Engineer: The target is a helix-turn-helix domain protein from Methanoplanus: MDEILIFGTLVKELRNQRDLSQEKLAAKTGLDRTFISLIENGKRNPTLLTLLKISGAFGLAPSELMLEFEKRLVEAEEKTPENTPGGKV

The starting binder is a nanobody: QVKLEESGGGLVQAGGSLRLSCAASGSISSLNWIGWFRQAPGKEREFVADILLRSGSTYYADSVKGRFTIYRDNYKNTVYLQMNSLKPEDTAVYYCNAFLFSSFKNYWGQGTQVTVSS

Predicted starting complex, target first:
């Protein structure tokens, strides 16, 4: 499971829901476009402050963004047969 | 469940104005944004504008920036698109779109035709 990519995919999906380019999202967040691209492709672990900027750009509370991220993490675990509790750790 | 009903479309001459309305009903108190997309014959649906409901922040496609204004009624669940300086290339079916993040769902209206004659 690649948690950073799961988060980056969520960001990309939100950006596409508003038809924003990476450049426009960068402008709205005060981040640069290359950094947005790295986050979306799972190549950069966002800081807490980056999380706040991203949620703000979409009019979301950080808790709302994190709740959806958590749902996606749970879904990814359910689709990964090797993630059996107690049997592998 | 969210229902969206558009109105205000019609035929107008180039340089004219129209105001589209989108009335939202149902479970609408937690919608995150409402906006407009449009689709001309033989083209892909394209974004026009939206408004973030909590902050009032707006965003416009470059092709309409400075000509179109999106705003909401403070007392009604209605979002408006004021379209000024209309051009023939603005001819399309205009769709209201609303996003509810808690379910990660988009809601769409049936569309309203805007026709701009030259």
């Amino acid at each position: 499971m690649d948690e950073i990519l799961i988060f980056g995919t969520l960001v990309k999906e939100l950006r596409n829901q508003r038809d924003l380019s990476q450049e426009k999202l960068a402008a709205k967040t005060g981040l640069d476009r290359t950094f947005i691209s790295l986050i979306e492709n799972g190549k950069r672990n966002p800081t807490l402050l980056t999380l706040l900027k991203i949620s703000g750009a979409f009019g979301l509370a950080p808790s709302e963004l994190m709740l959806e991220f958590e749902k996606r993490l749970v879904e990814a675990e359910e689709k990964t047969p090797e993630n059996t509790p107690g049997g592998k750790v | 469940q969210v229902k969206l009903e558009e109105s205000g479309g019609g035929l107008v001459q180039a340089g004219g104005s129209l105001r589209l309305s989108c009335a939202a009903s149902g479970s609408i108190s937690s919608l995150n944004w409402i906006g407009w997309f449009r689709q001309a014959p033989g083209k892909e649906r394209e974004f026009v504008a939206d408004i973030l409901l909590r902050s009032g922040s707006t965003y416009y496609a470059d092709s309409v920036k400075g000509r179109f204004t999106i705003y909401r009624d403070n007392y009604k669940n209605t979002v408006y698109l004021q379209m000024n300086s209309l051009k023939p290339e603005d001819t399309a079916v205009y769709y209201c779109n609303a996003f509810l993040f808690s379910s990660f769902k988009n809601y769409w209206g049936q569309g309203t035709q805007v026709t701009v004659s030259s």

How does it sit?

Analyst: Every structure and outcome here is computed, with nothing measured at the bench. Numbering is sequential along each chain.

In CDR3, F99, F101 and F104 gather around target L14. F101 also reaches target L60, E64, L65 and E68, while F104 meets target L10, E13 and E68. The binder's S102 backbone hydrogen-bonds to target K71, and its N106 to target Q17.

W33 in CDR1 and L52 in CDR2 lie against target R18 and F58. In CDR2, D50 and R54 form salt bridges with target R18 and E64 respectively, and Y59 rests on target L20 and K24. Framework F47 touches target D19, and framework K65 sits near the like-charged target K24.

Engineer: What happens with Y to H at position 59 and F to N at position 104?

Analyst: Predicted affinity decreases sharply against the starting design, our parent. The candidate has no reliable pose, so its contacts are unknown. Smaller, more polar side chains probably cover target L20, L10 and L14 less well than the original rings.

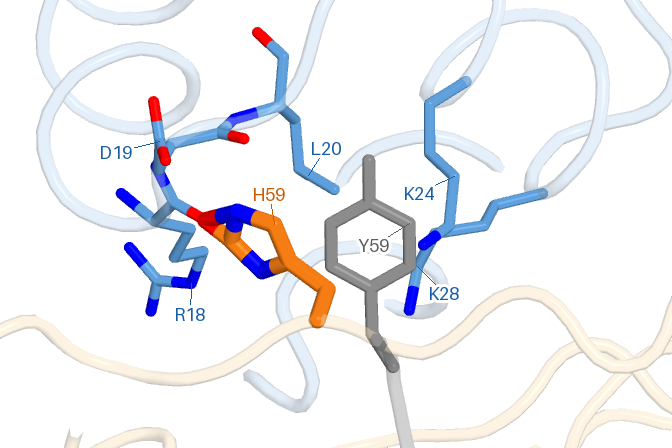
Y to H at position 59 is shown near target L20 and K24, with the old side chain gray, the new orange and target residues blue. These views use one predicted model apiece and draw its polar contacts as dashes; the description keeps to bonds found in a majority of the models.

Engineer: And W to Y at position 33, Y to M at 59, F to Y at 104 and N to H at 106?

Analyst: That is a large predicted loss, with no dependable placement. Three packing aromatics change along with the hydrogen-bond partner of target Q17, so no single substitution can be blamed.

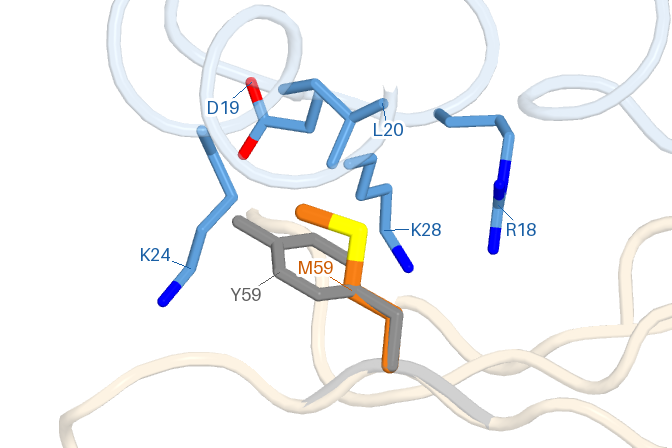
Y to M at position 59 is overlaid on the parent's pose near target L20 and K24.

Engineer: Within CDR1, what about N to Y at position 32 and W to L at 33?

Analyst: The candidate comes out far behind in the prediction, its pose uncertain. Leucine may be too small to replace tryptophan across target Q17, R18 and F58. Binder N32 only grazes target G59, L60 and E64, where tyrosine might crowd.

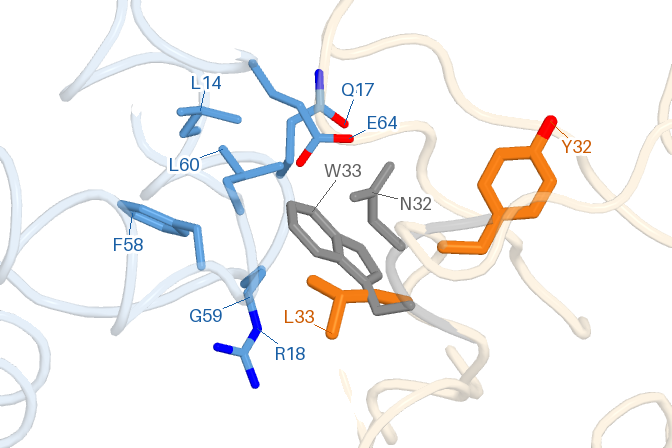
The substitutions at 32 and 33 are overlaid on the parent's pose beside target R18, F58 and L60.

Engineer: Take L to Q at position 52, Y to W at 59, F to Y at 99 and S to V at 102.

Analyst: Predicted affinity falls steeply, and no clear pose emerges. Polar groups arrive where binder L52 meets target F58 and binder F99 meets target L14, and burying them could be costly.

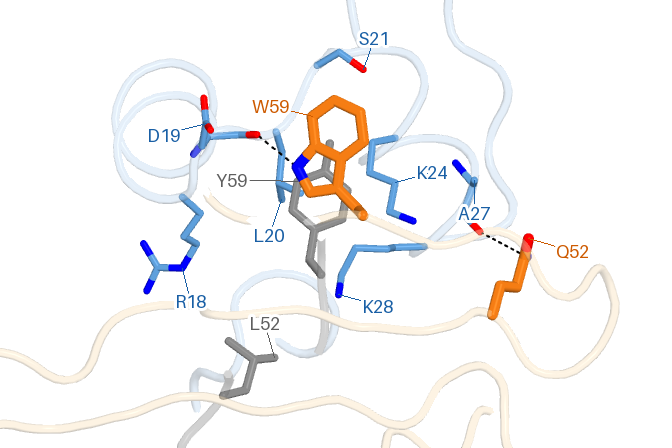
The substitutions at 52 and 59 appear with target R18, L20 and K24.

Engineer: How about N to P at position 32, L to F at 52, S to Y at 102 and F to S at 104?

Analyst: A large predicted loss follows, without a trustworthy structure. Serine presumably cannot cover target L10 and L14 as binder F104 does, and proline may distort CDR1.

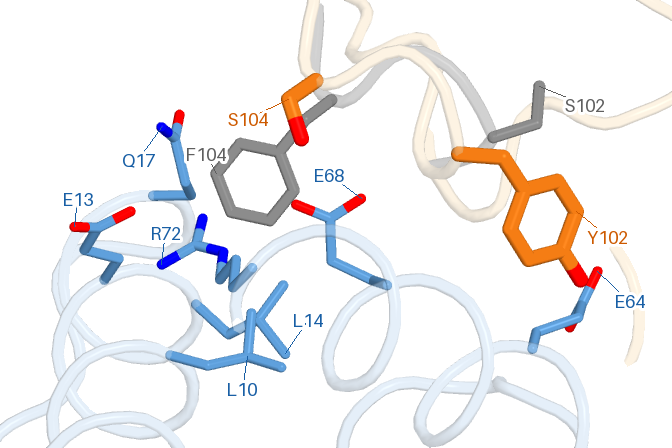
The substitutions at 102 and 104 are overlaid on the parent's pose near target L10, L14 and E68.

Engineer: What of L to I at position 31, L to D at 52, S to N at 55 and F to I at 101?

Analyst: This lands far behind in the prediction and cannot be placed reliably. Binder L31 and S55 have no lasting contacts in the parent, whereas L52 and F101 both pack. One possible cost is aspartate's charge beside the nonpolar target F58, but this candidate does not isolate it.

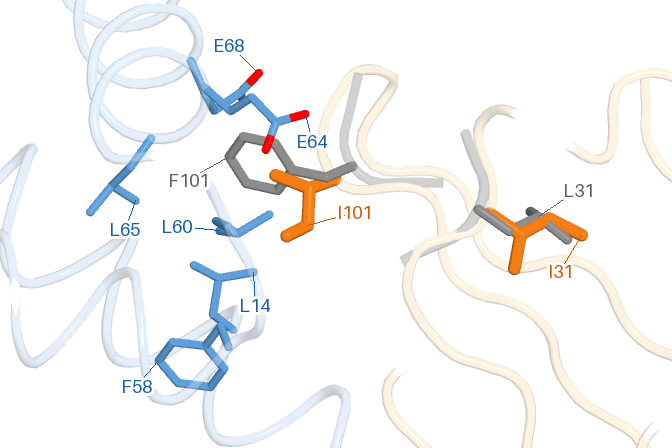
The substitutions at 31 and 101 are overlaid on the parent's pose with target L14, L60 and L65.

Engineer: And R to N at position 54 with Y to W at 59?

Analyst: Predicted affinity decreases greatly, leaving the pose unresolved. Asparagine cannot keep the salt bridge to target E64, and tryptophan may fit poorly over target L20 and K24. Either could matter.

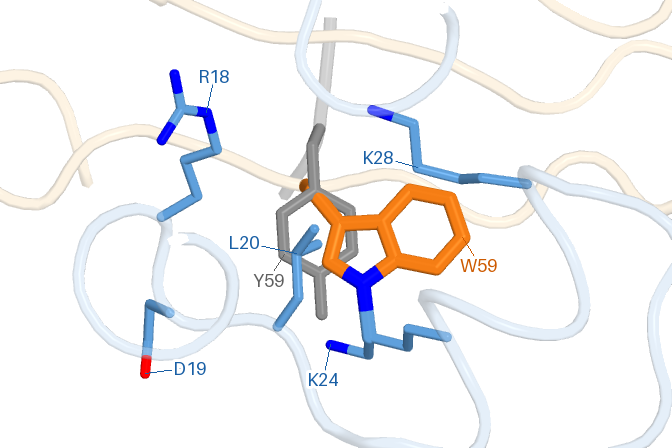
Y to W at position 59 is shown beside target L20, K24 and K28.

Engineer: What about I to V at position 28 in CDR1 with F to I at 101?

Analyst: Predicted affinity increases, and this candidate becomes the parent. Binder I101 keeps target L14, L60, E64 and E68 but gives up L65. Binder N32 gains a hydrogen bond to target E64, while binder R54 trades its salt bridge there for packing against target G59 and A61. Binder W33 loses touch with target Q17.

The smaller, still hydrophobic isoleucine may let the loops settle differently. Position 28 has no steady contact before or after, though an indirect contribution remains possible.

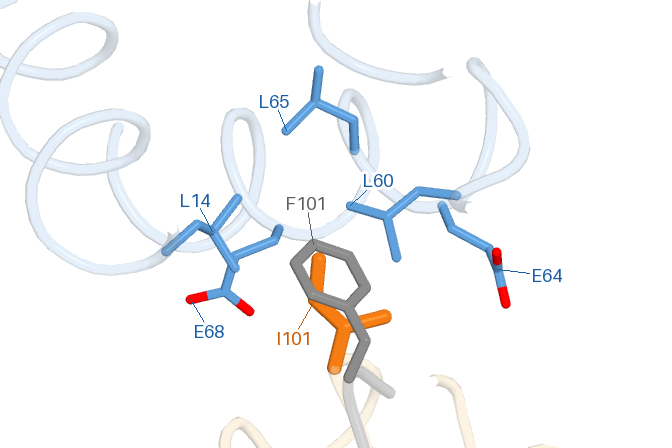
F to I at position 101 is shown among target L14, L60, E64, L65 and E68.

Engineer: Within CDR2, how do L to V at position 52 and L to S at 53 fare?

Analyst: They bring a predicted loss. The shorter V52 keeps target G59 but loses target R18 and F58, and binder R54 slips off target G59. Position 53 stays out of steady contact. Binder W33 regains target Q17 and hydrogen-bonds to the target F58 backbone, and binder Y59 picks up target R18, apparently without compensating.

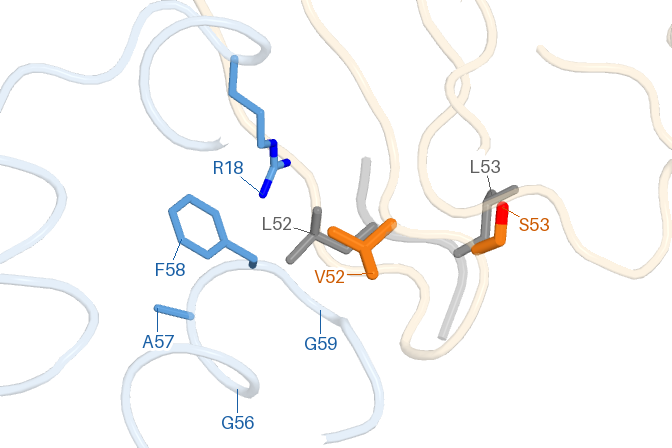
The substitutions at 52 and 53 appear with target R18, F58 and G59.

Engineer: Consider D to E at position 50, Y to Q at 59, F to I at 104 and N to F at 106.

Analyst: The predicted loss is large, with no convincing pose. Glutamate keeps the charge but may misalign the bridge to target R18. Phenylalanine's side chain cannot hydrogen-bond to target Q17, and two packing rings disappear as well.

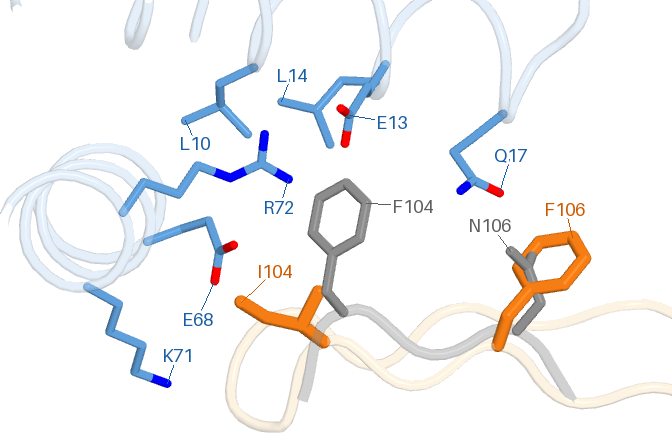
The substitutions at 104 and 106 are overlaid on the parent's pose near target L10, L14 and Q17.

Engineer: And L to I at position 31, L to V at 52, L to S at 53 and S to D at 55?

Analyst: This comes out ahead in the prediction and becomes the parent. Binder V52 again touches only target G59. Binder W33 adds packing with target L14 and Q17 and the hydrogen bond to the target F58 backbone, and binder K65 is no longer close to target K24.

Since the substitutions at 52 and 53 lose as a pair, adding those at 31 and 55 makes the difference. Neither position contacts the target steadily, so direct contacts do not explain it. A shift in loop shape or charge balance might.

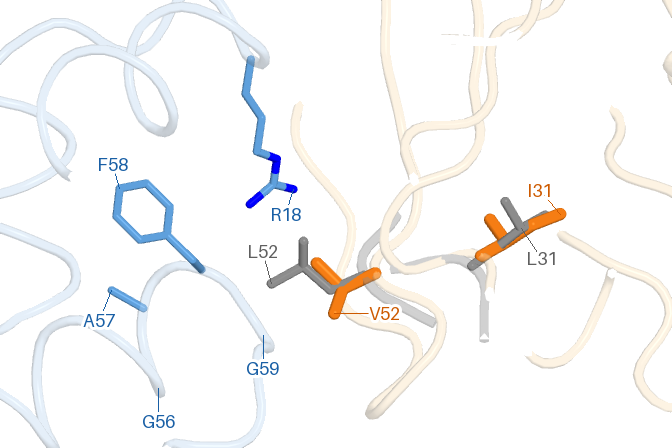
The substitutions at 31 and 52 appear with target R18, F58 and G59.

Engineer: What follows from D to Y at position 50, F to N at 99, S to F at 102 and F to R at 104?

Analyst: Predicted affinity drops heavily, and the binder sits differently. Position 50 loses its bridge to target R18, and positions 99 and 104 leave target L14, none finding a steady new partner. Binder F102 instead lies against target M1, L73, V74 and E77, with a backbone hydrogen bond to the last. That patch seems a poor substitute.

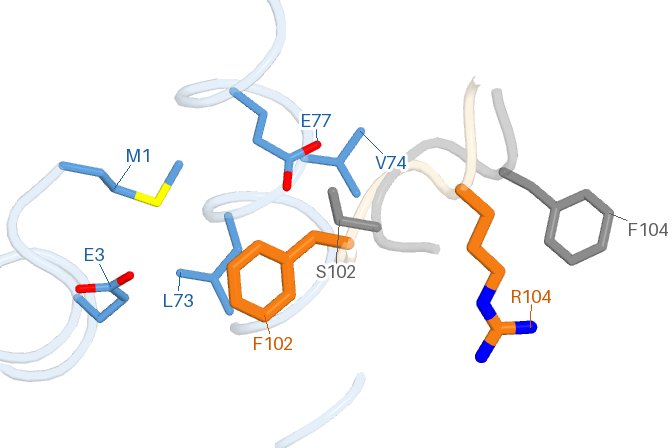
The substitutions at 102 and 104 appear with target M1, L73, V74 and E77, the parent laid onto the candidate's pose.

Engineer: How about N to Y at position 32 and R to Y at 54?

Analyst: The pair falls far behind in the prediction, with no settled pose. Rigid rings may fit badly where binder N32 hydrogen-bonds to target E64 and the flexible R54 follows target G59, L60 and A61.

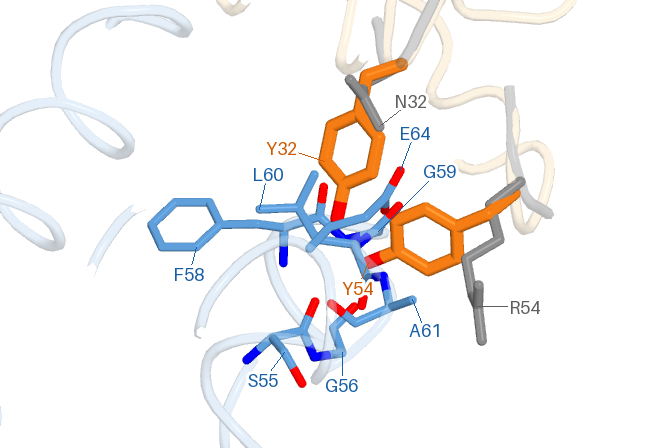
The substitutions at 32 and 54 are overlaid on the parent's pose near target G59, A61 and E64.

Engineer: Take V to I at position 28, W to Y at 33, V to S at 52 and S to R at 103.

Analyst: It gives a large predicted loss and an uncertain placement. Tyrosine probably cannot reproduce both the broad packing of binder W33 and its bond to the target F58 backbone, while serine offers less surface to target G59. Positions 28 and 103 have no stable contacts to lose.

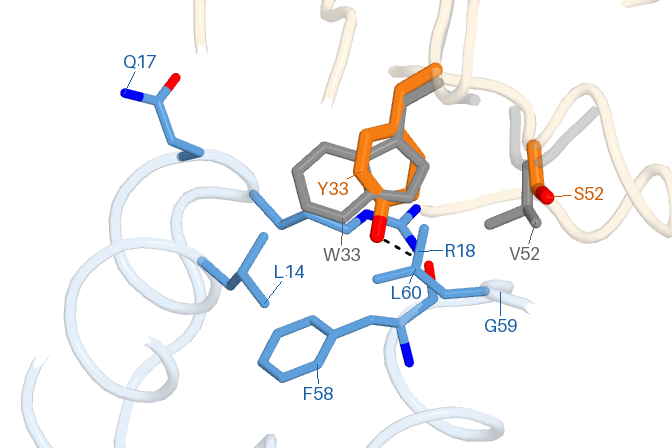
The substitutions at 33 and 52 appear with target L14, R18, F58 and G59.

Engineer: What about Y to A at position 59, F to L at 99, I to T at 101 and F to Y at 104?

Analyst: Predicted affinity decreases sharply, and the new contacts cannot be read reliably. All three CDR3 side chains around target L14 become smaller or more polar, and alanine removes the ring covering target R18, L20 and K24. Poorer hydrophobic packing is a plausible cause.

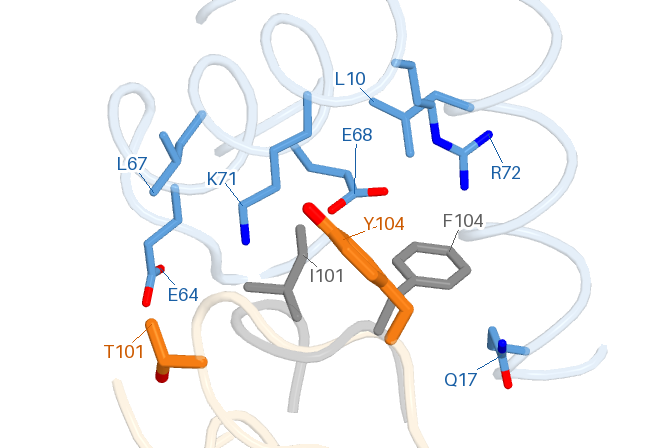
The substitutions at 101 and 104 are overlaid on the parent's pose near target L10, E64 and E68.

Engineer: And R to T at position 54, Y to N at 59, F to S at 99 and F to Y at 104?

Analyst: The candidate trails far behind in the prediction, without a credible pose. Shorter polar side chains likely surrender packing at target A61, L20 and L14, and the added hydroxyl at 104 may be awkward to bury.

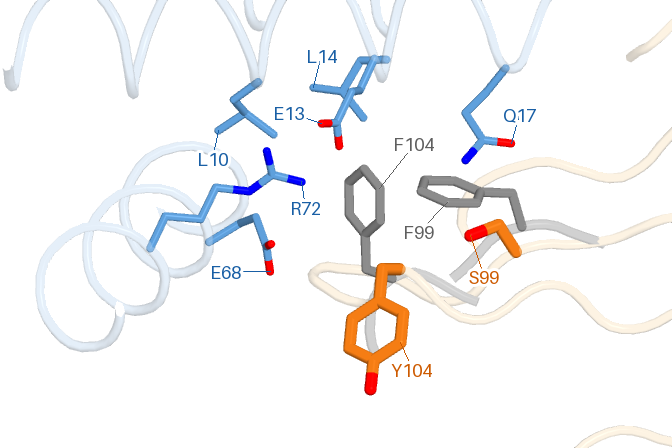
The substitutions at 99 and 104 are overlaid on the parent's pose near target L10, L14 and Q17.

Engineer: Which design is best overall?

Analyst: The one carrying V28, I31, V52, S53, D55 and I101, which comes out far ahead of the start in the prediction and has a confidently modelled interface: QVKLEESGGGLVQAGGSLRLSCAASGSVSSINWIGWFRQAPGKEREFVADIVSRDGSTYYADSVKGRFTIYRDNYKNTVYLQMNSLKPEDTAVYYCNAFLISSFKNYWGQGTQVTVSS

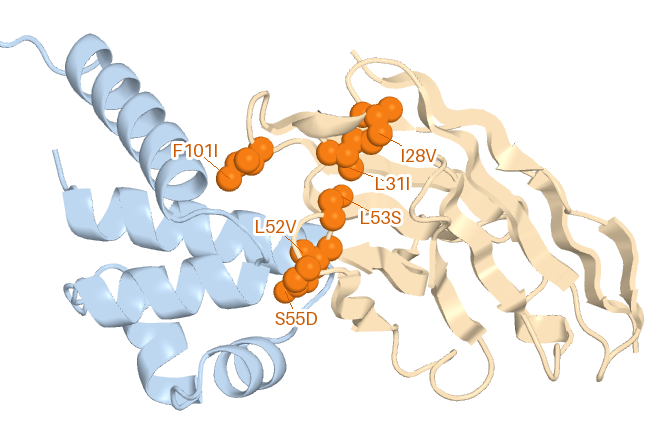
The whole complex shows the target pale blue, the binder pale orange and side chains that differ from the start as orange spheres.

Engineer: What does this target want from a binder?

Analyst: The predictions favor hydrophobic cover around target L10, L14 and L60, supplied by binder F99, F104 and the compact I101. They favor tryptophan at 33, spanning target L14 to F58 and bonding to the latter's backbone, and tyrosine at 59 over target R18, L20 and K24.

Around that core, binder D50 and D62 pair with target R18 and K24, while binder N32, N106 and the S102 backbone hydrogen-bond to target E64, Q17 and K71 respectively. Binder V52 and R54 line the target loop at G59, though valine comes out ahead only alongside other substitutions.

The predictions argue against shrinking W33, putting bulky rings at 32 and 54, or making the hydrophobic core polar. Every candidate replacing W33, Y59, F99 or F104 shows a large predicted loss, but substitutions always come in groups, so each position's share remains an inference.